Shaping a minibinder against a trypsin-like peptidase domain

A proline stood in the middle of this site, on a loop between an aspartate and an isoleucine, offering its ring as a small nonpolar surface. The target was a trypsin-like peptidase domain-containing protein from Eubacteriales, and the binder was a helical miniprotein of 66 residues. All structures and binding effects here were computed, and none was measured.

Target sequence: MAIALPIAVDEKLVGTCFIASHHKNRIIFLSTLHHLGYGLNFKVCIPPHGGDISIPQQYPLNSCNVMEVDLIYSDPINDIAVLISKNEEQSTLCRPFLKKASDINIGDDLLMVGYPYVGLNSLLETAEKTHISALGQRLFMGNIKIEEFVISHQTYSGSSGSPVIRVSDGVICGMVRGCLALPEAISIGNMPLGTDSNITFVINSAIFEEVINQAIGGLDRC

Starting binder: QSIMEYVVDLVERWLEESAARDPGAFVPTTTRDFNALYNVGLDAVQRGLSDAEVFDELDAEADRLQ

A model of the two together, with the target as the first chain:
């Protein structure tokens, strides 16, 4: 299973990230870019359950072990942040199966794994069953095509950055970006008031390897 | 406005101004090329550079991408 972990920015929990790769004994994480804001200090929380959520989780948690991480690459078009552990890790943390999600289909059964309730100061990891409801392609600036897909599942601010796993083969096929706000929602800045929909956009994993390679290439040139 | 939105806006402004000066100016058609401009712009903003100085760095990156 992919390890989904809470991510904190300047001591505030903002959502979910996951382990996507390793580079020179450092851990590569993916998360959504938008929730990192103007933050200077990024940390990943290591909950005591170690990814085993078949056993009841205690909440609220008063403290959690943390790992300092650095933002090394930003992809605003796909809303992807690439982060790396600040220190070399000899960790036994899970090495996720990261594979291009070719041949995703309407109705594919999925498992969304993350920390949807971090905004309520809860480090409760959830694994939510859902399915692919639509395949999508949106345009950025009228000419840049972005592949994504839609799931029919309610998500919260903490869900952003959650890996989405295809049940049939255990492959990470996406990362939760966020939900569609309903027209009656009243927004203050980027915070909608009122009703969020069950329509959730998921970043297609097809670009994850390329984004990670760009991040690592930039790091090695510095 | 988030820093992501601000820097995207800044790159989009630079693209508009570049196209106004030269109809054959570089236009990114891939996520890779846009993101290269974005990351240069983000770094420049974080160093406290003025918009004009940021645009100079975007010009240099565009030359490199071509």
């Amino acid at each position: 299973m992919a390890i989904a972990l809470p991510i904190a920015v300047d001591e505030k929990l903002v959502g979910t990230c996951f382990i996507a790769s390793h580079h020179k004994n450092r851990i590569i994480f993916l998360s959504t870019l938008h929730h990192l804001g103007y933050g200077l200090n990024f940390k990943v929380c290591i909950p005591p359950h170690g990814g085993d959520i078949s056993i009841p989780q205690q909440y609220p948690l008063n403290s959690c072990n943390v790992m300092e991480v650095d933002l090394i690459y930003s992809d605003p078009i796909n809303d992807i942040a690439v982060l790396i552990s600040k220190n070399e890790e000899q960790s036994t943390l899970c090495r996720p199966f990261l594979k291009k999600a070719s041949d995703i289909n309407i109705g594919d059964d999925l498992l969304m794994v993350g920390y949807p309730y971090v905004g309520l100061n809860s480090l409760l990891e959830t694994a939510e069953k859902t399915h692919i409801s639509a395949l999508g392609q949106r345009l950025f600036m009228g000419n840049i095509k972005i592949e994504e897909f839609v799931i029919s599942h309610q998500t919260y601010s903490g869900s952003s950055g959650s890996p989405v796993i295809r049940v049939s083969d255990g492959v990470i096929c996406g990362m939760v970006r966020g939900c569609l706000a309903l027209p009656e929602a009243i927004s203050i800045g980027n915070m909608p008031l009122g009703t969020d929909s069950n329509i959730t956009f998921v970043i297609n994993s097809a670009i994850f390897e390329e984004v990670i390679n760009q991040a690592i290439g930039g790091l090695d040139r510095c | 406005q988030s820093i992501m939105e601000y820097v995207v806006d800044l790159v989009e402004r630079w693209l508009e101004e570049s196209a106004a000066r030269d109809p054959g100016a570089f236009v990114p058609t891939t996520t890779r090329d846009f993101n290269a401009l974005y990351n240069v712009g983000l770094d420049a903003v974080q160093r406290g550079l003025s918009d004009a100085e940021v645009f100079d760095e975007l010009d240099a990156e565009a030359d490199r991408l071509q």

In the starting model, binder Met4, Val8, Phe34 and Tyr38 surrounded that proline, target Pro76. The binder's second helix also hydrogen-bonded to target Asp75 and the Ser74 backbone. This binder was the first baseline, and mutations were carried forward only when they improved on the baseline of the time.

F34Y, N39M and L42F, applied together to the second helix, yielded a much looser predicted binder. Phe34 had rested on target Pro76, Ile77, Phe140 and Met141, Asn39 had bonded to the Ser74 backbone, and Leu42 had only grazed Ser74. The variant had no reliable pose. A hydroxyl in a greasy patch or the loss of an amide could have been costly, but the effects could not be separated.

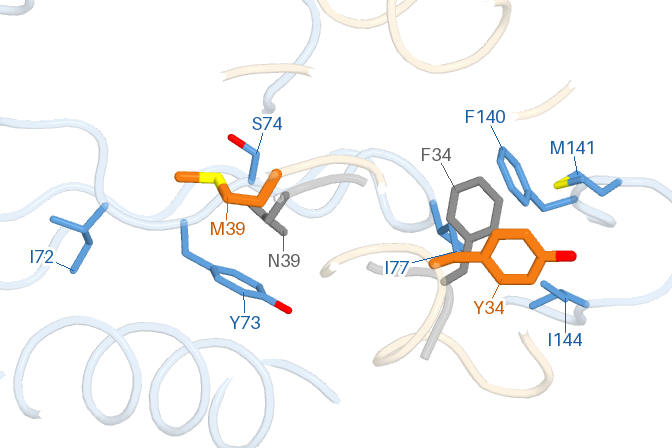
F34Y and N39M near target Tyr73, Ser74, Ile77 and Phe140, with old side chains gray, new ones orange and target residues blue. The close-ups each come from a single predicted structure, whose polar contacts are dashed; some don't hold up in repeat predictions, and the text doesn't count them.

The S2N variant was predicted to perform on par with the baseline. Near the binder's N-terminus, serine had brushed target Tyr38, and asparagine brushed His34 as well. Such glancing contacts apparently added little.

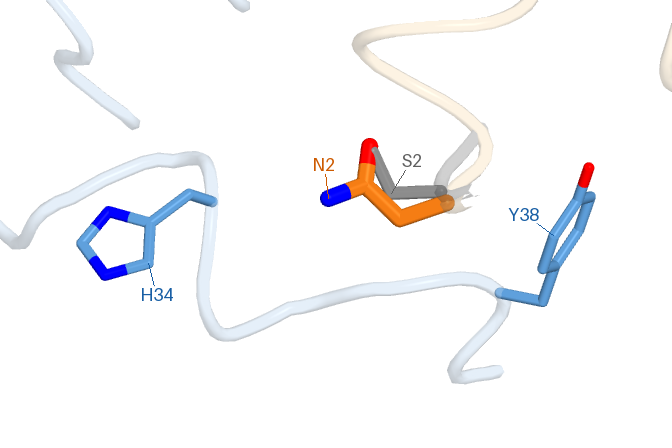
S2N beside target His34 and Tyr38.

With M4V in the first helix, modelled binding stayed level. Methionine had reached target Leu33, His34 and Pro76, while the shorter valine kept only Leu33, suggesting that the other contacts were dispensable.

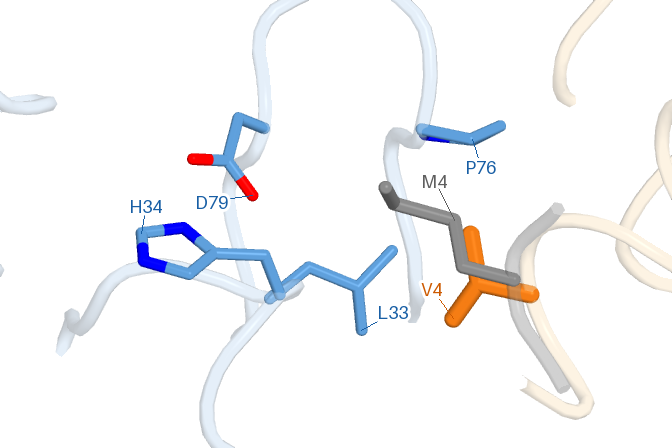
M4V with target Leu33, His34, Pro76 and Asp79.

F34I yielded a far looser binder in the prediction, with no dependable pose. Isoleucine is hydrophobic too, but it is shorter and branches near the backbone, so it probably could not span the patch from target Pro76 to Met141 as the ring had.

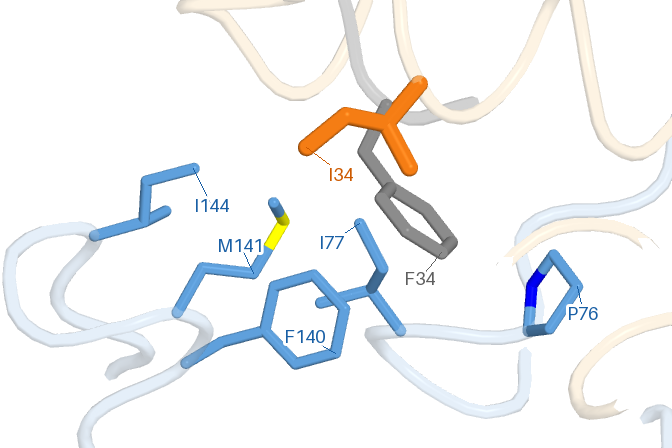
F34I facing target Pro76, Ile77, Phe140 and Met141.

The F34R variant was computed to perform about as well as the baseline. The pose shifted, and arginine lay against target Ile77 and Ile144, while binder Tyr38 traded Ser74 for Ile77. Arginine's long aliphatic stem may have supplied reach that isoleucine lacked. Phe34 was retained.

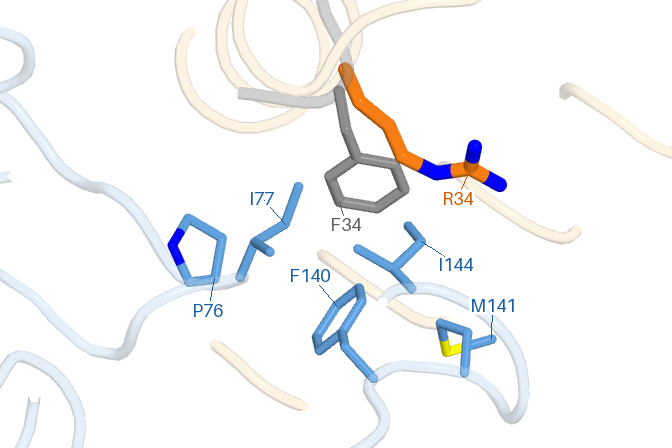
F34R among target Pro76, Ile77, Phe140, Met141 and Ile144.

With W14F in the first helix, predicted binding rose, and this design became the baseline. Neither ring made steady contact with the target, so the interface did not explain the gain. The smaller ring may have altered the binder's own packing.

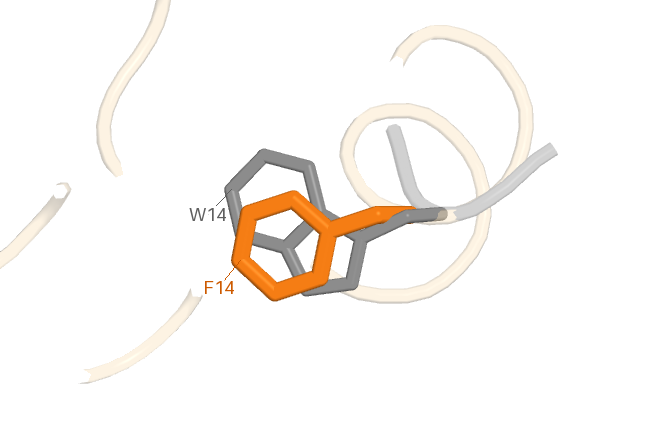
W14F, with no target residue close enough to draw.

P28L, T29S and Y38W together yielded a looser predicted binder. In the binder's loop, Pro28 had made a backbone hydrogen bond to target Asn143, and Thr29 had skimmed Asn143 and Ile144. On the second helix, Tyr38 had covered target Ser74 and Pro76. No trustworthy pose emerged, and either a more flexible loop or the bulkier indole might have contributed.

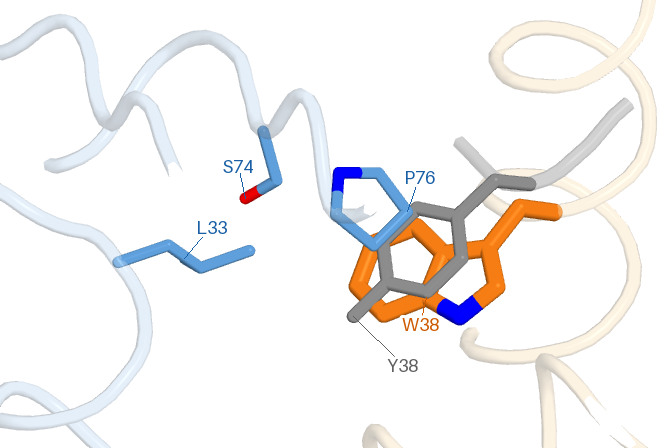
Y38W near target Leu33, Ser74 and Pro76.

The E12A variant performed worse than the baseline in the model. From the first helix, glutamate had lightly touched target Phe140 and Met141, and alanine grazed only Met141. A distant backbone hydrogen bond from binder Gln1 to target Tyr38 also disappeared, so the longer side chain may have helped seat the whole helix.

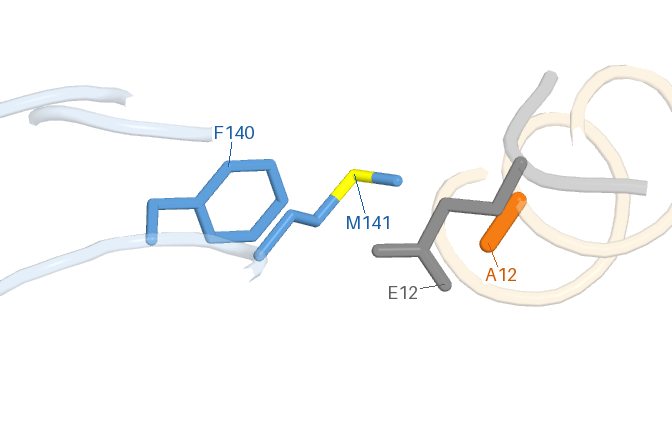
E12A opposite target Phe140 and Met141.

With Y38N in place, computed binding fell. The binder's tyrosine had lain across target Ser74 and Pro76, whereas asparagine scarcely reached the proline. Binder Met4 lost His34 and Pro76, and Thr31 lost Ile77. New contacts with target Phe140 and Ile144 evidently did not make up for a broad ring against the proline.

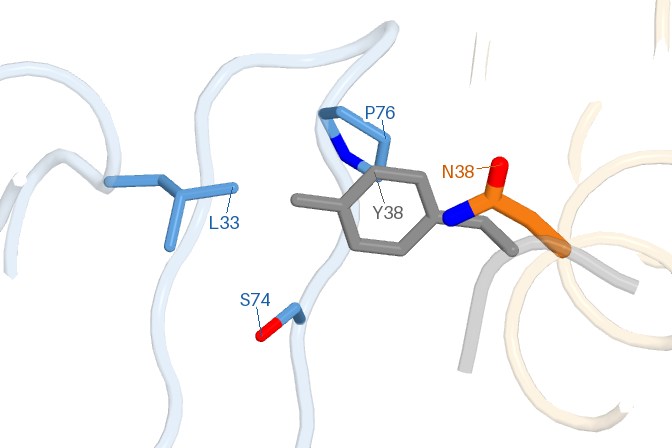
Y38N alongside target Leu33, Ser74 and Pro76.

I3F, at the start of the first helix, yielded a binder predicted to be equivalent to the baseline. Isoleucine had packed against target Tyr38 and bonded to it through the backbone. Phenylalanine touched both Gly37 and Tyr38, but that bond and the one from binder Gln1 were gone, so gains and losses may have cancelled.

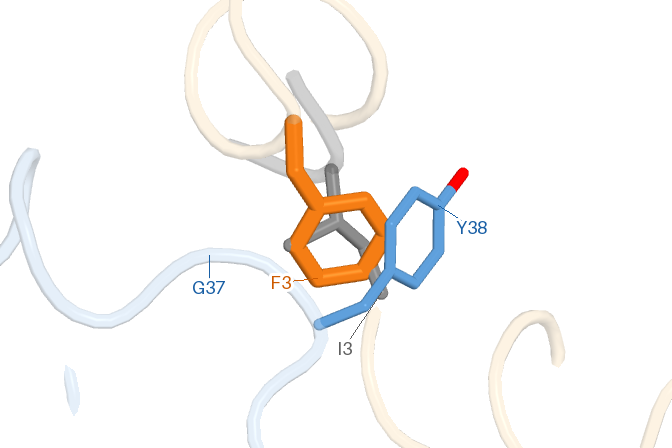
I3F next to target Gly37 and Tyr38.

The variant combining R32Q, N35V and L42D on the second helix was predicted to perform worse than the baseline. Arg32 had formed a salt bridge with target Glu210 and leaned on Gln214, Asn35 had hydrogen-bonded to Asp75, and Leu42 had sat at the fringe near Ser74. The model found no convincing pose. Removing two partners of acidic residues while adding an acid plausibly hurt, though no single mutation could be blamed.

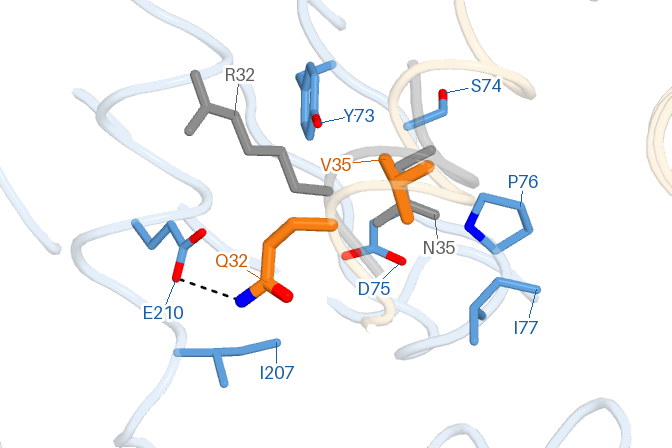
N35V and R32Q with target Tyr73, Asp75, Ile207 and Glu210.

With N35S in place, predicted binding rose sharply, giving a new baseline. Serine kept the hydrogen bond to target Asp75 without packing against it. Binder Thr31 gained a hydrogen bond to Asn78, Glu12 gained contact with Phe140, and Phe34 regained Pro76. A smaller donor may have let the helix settle more snugly in this background.

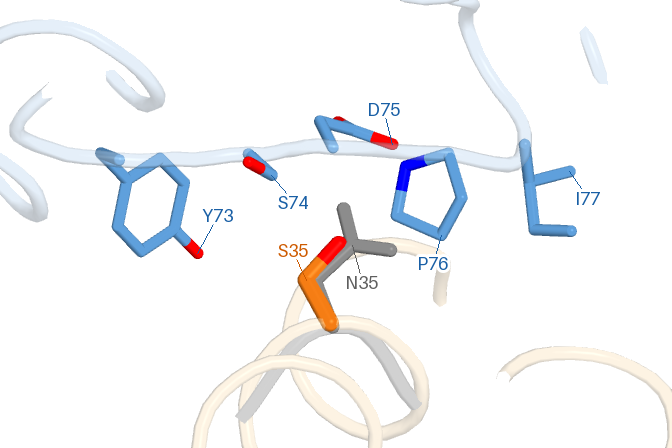
N35S beside target Tyr73, Ser74 and Asp75.

S2N, V8F and S35N, applied together, yielded a tighter predicted binder, and all three were carried forward. Where Ser2 had only brushed target Tyr38, Asn2 hydrogen-bonded to it and to the His34 backbone, and packed against Gly37 and Tyr38. Phe8 extended valine's contact with Pro76 to Phe140. The restored Asn35 bonded to Tyr73 as well as Asp75. Binder Ile3 exchanged its packing on Tyr38 for a backbone bond with Gly37, and Met4 moved from His34 and Pro76 to Leu36 and Gly37.

S2N alone had been neutral, and serine had previously beaten asparagine at position 35. The gain might therefore have come from Phe8 or from the combination reseating the first helix, but no design tested V8F alone.

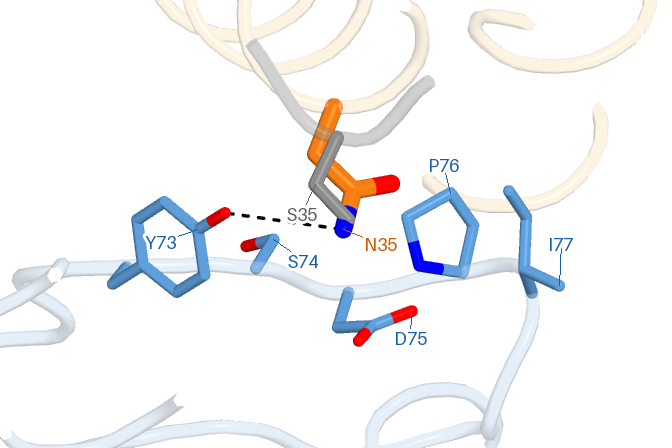
S35N with target Tyr73, Ser74, Asp75 and Pro76.

The Y38Q variant performed far worse than the baseline in the prediction and had no credible pose. The binder's tyrosine had by now covered target Leu33, Ser74 and Pro76. As with asparagine, a polar amide seemed a poor substitute for a flat ring on this largely nonpolar surface.

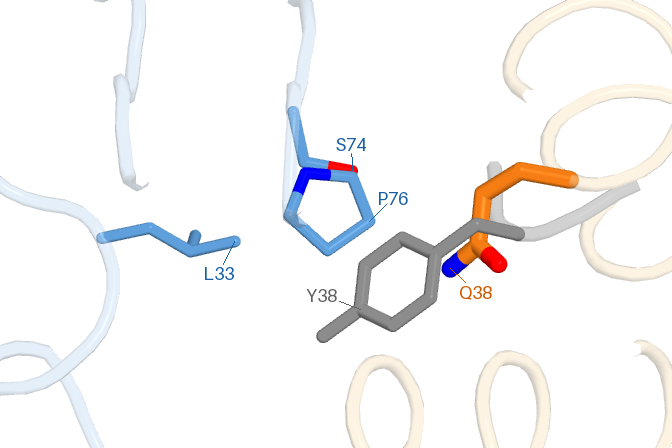
Y38Q facing target Leu33, Ser74 and Pro76.

With N35L in place, modelled binding fell steeply, and no reliable pose remained. Leucine resembles asparagine in size but cannot hydrogen-bond through its side chain to target Tyr73 or Asp75. It probably crowded the carboxylate without offering the donor that serine and asparagine both supplied.

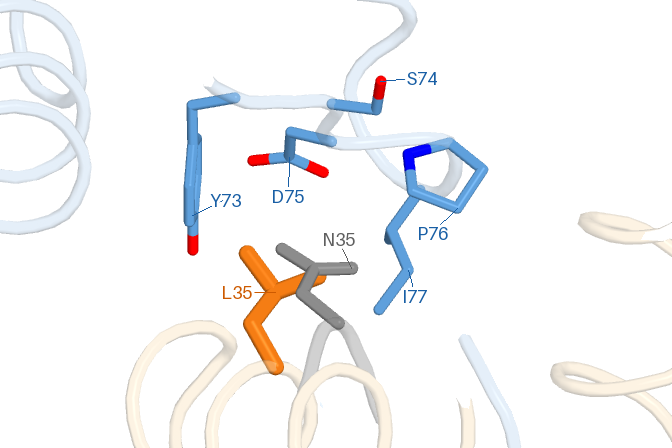
N35L near target Tyr73 and Asp75.

N2Y yielded a much looser predicted binder. Asparagine had bonded to target Tyr38 and the His34 backbone, but tyrosine made no lasting contact. The bond from binder Ile3 to Gly37 vanished, as did the contacts of Met4 with Leu36 and Phe34 with Pro76. The ring was probably too large for a spot that had accommodated serine and asparagine.

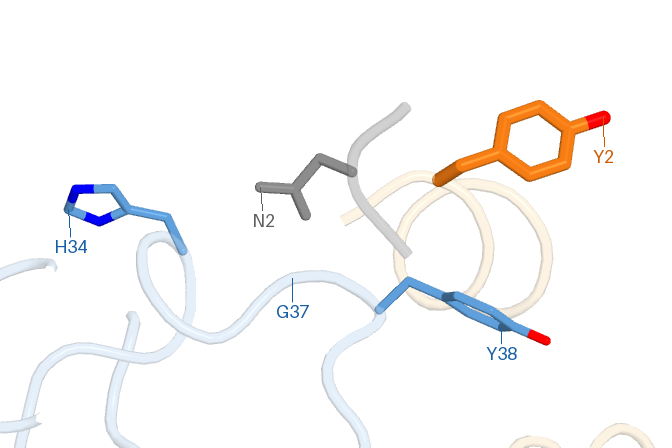
N2Y with target His34, Gly37 and Tyr38.

The best design overall carried S2N, V8F and W14F, with position 35 back at asparagine. It was predicted to bind far better than the starting binder, with a confidently modelled interface.

Final binder: QNIMEYVFDLVERFLEESAARDPGAFVPTTTRDFNALYNVGLDAVQRGLSDAEVFDELDAEADRLQ

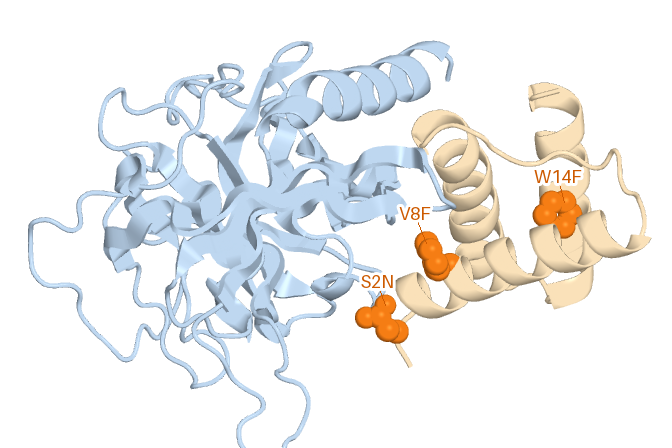
The final complex, with the target pale blue, the binder pale orange and side chains that differ from the start as orange spheres.

The predictions favored broad aromatic cover over target Pro76 and its nonpolar neighbors, supplied by binder Phe34 and Tyr38, with Phe8 joining as part of a combination. Position 34 seemed to need reach, tolerating arginine but not isoleucine, while position 38 did poorly with either amide. Target Asp75 called for a small hydrogen-bond donor at binder position 35, serine or asparagine depending on context, and leucine was best avoided there. Against target His34, Gly37 and Tyr38, the predictions favored a compact polar residue at binder position 2 over a bulky ring. They also favored glutamate over alanine at position 12 and phenylalanine over tryptophan at position 14, while positions 3 and 4 accepted the nonpolar replacements tried.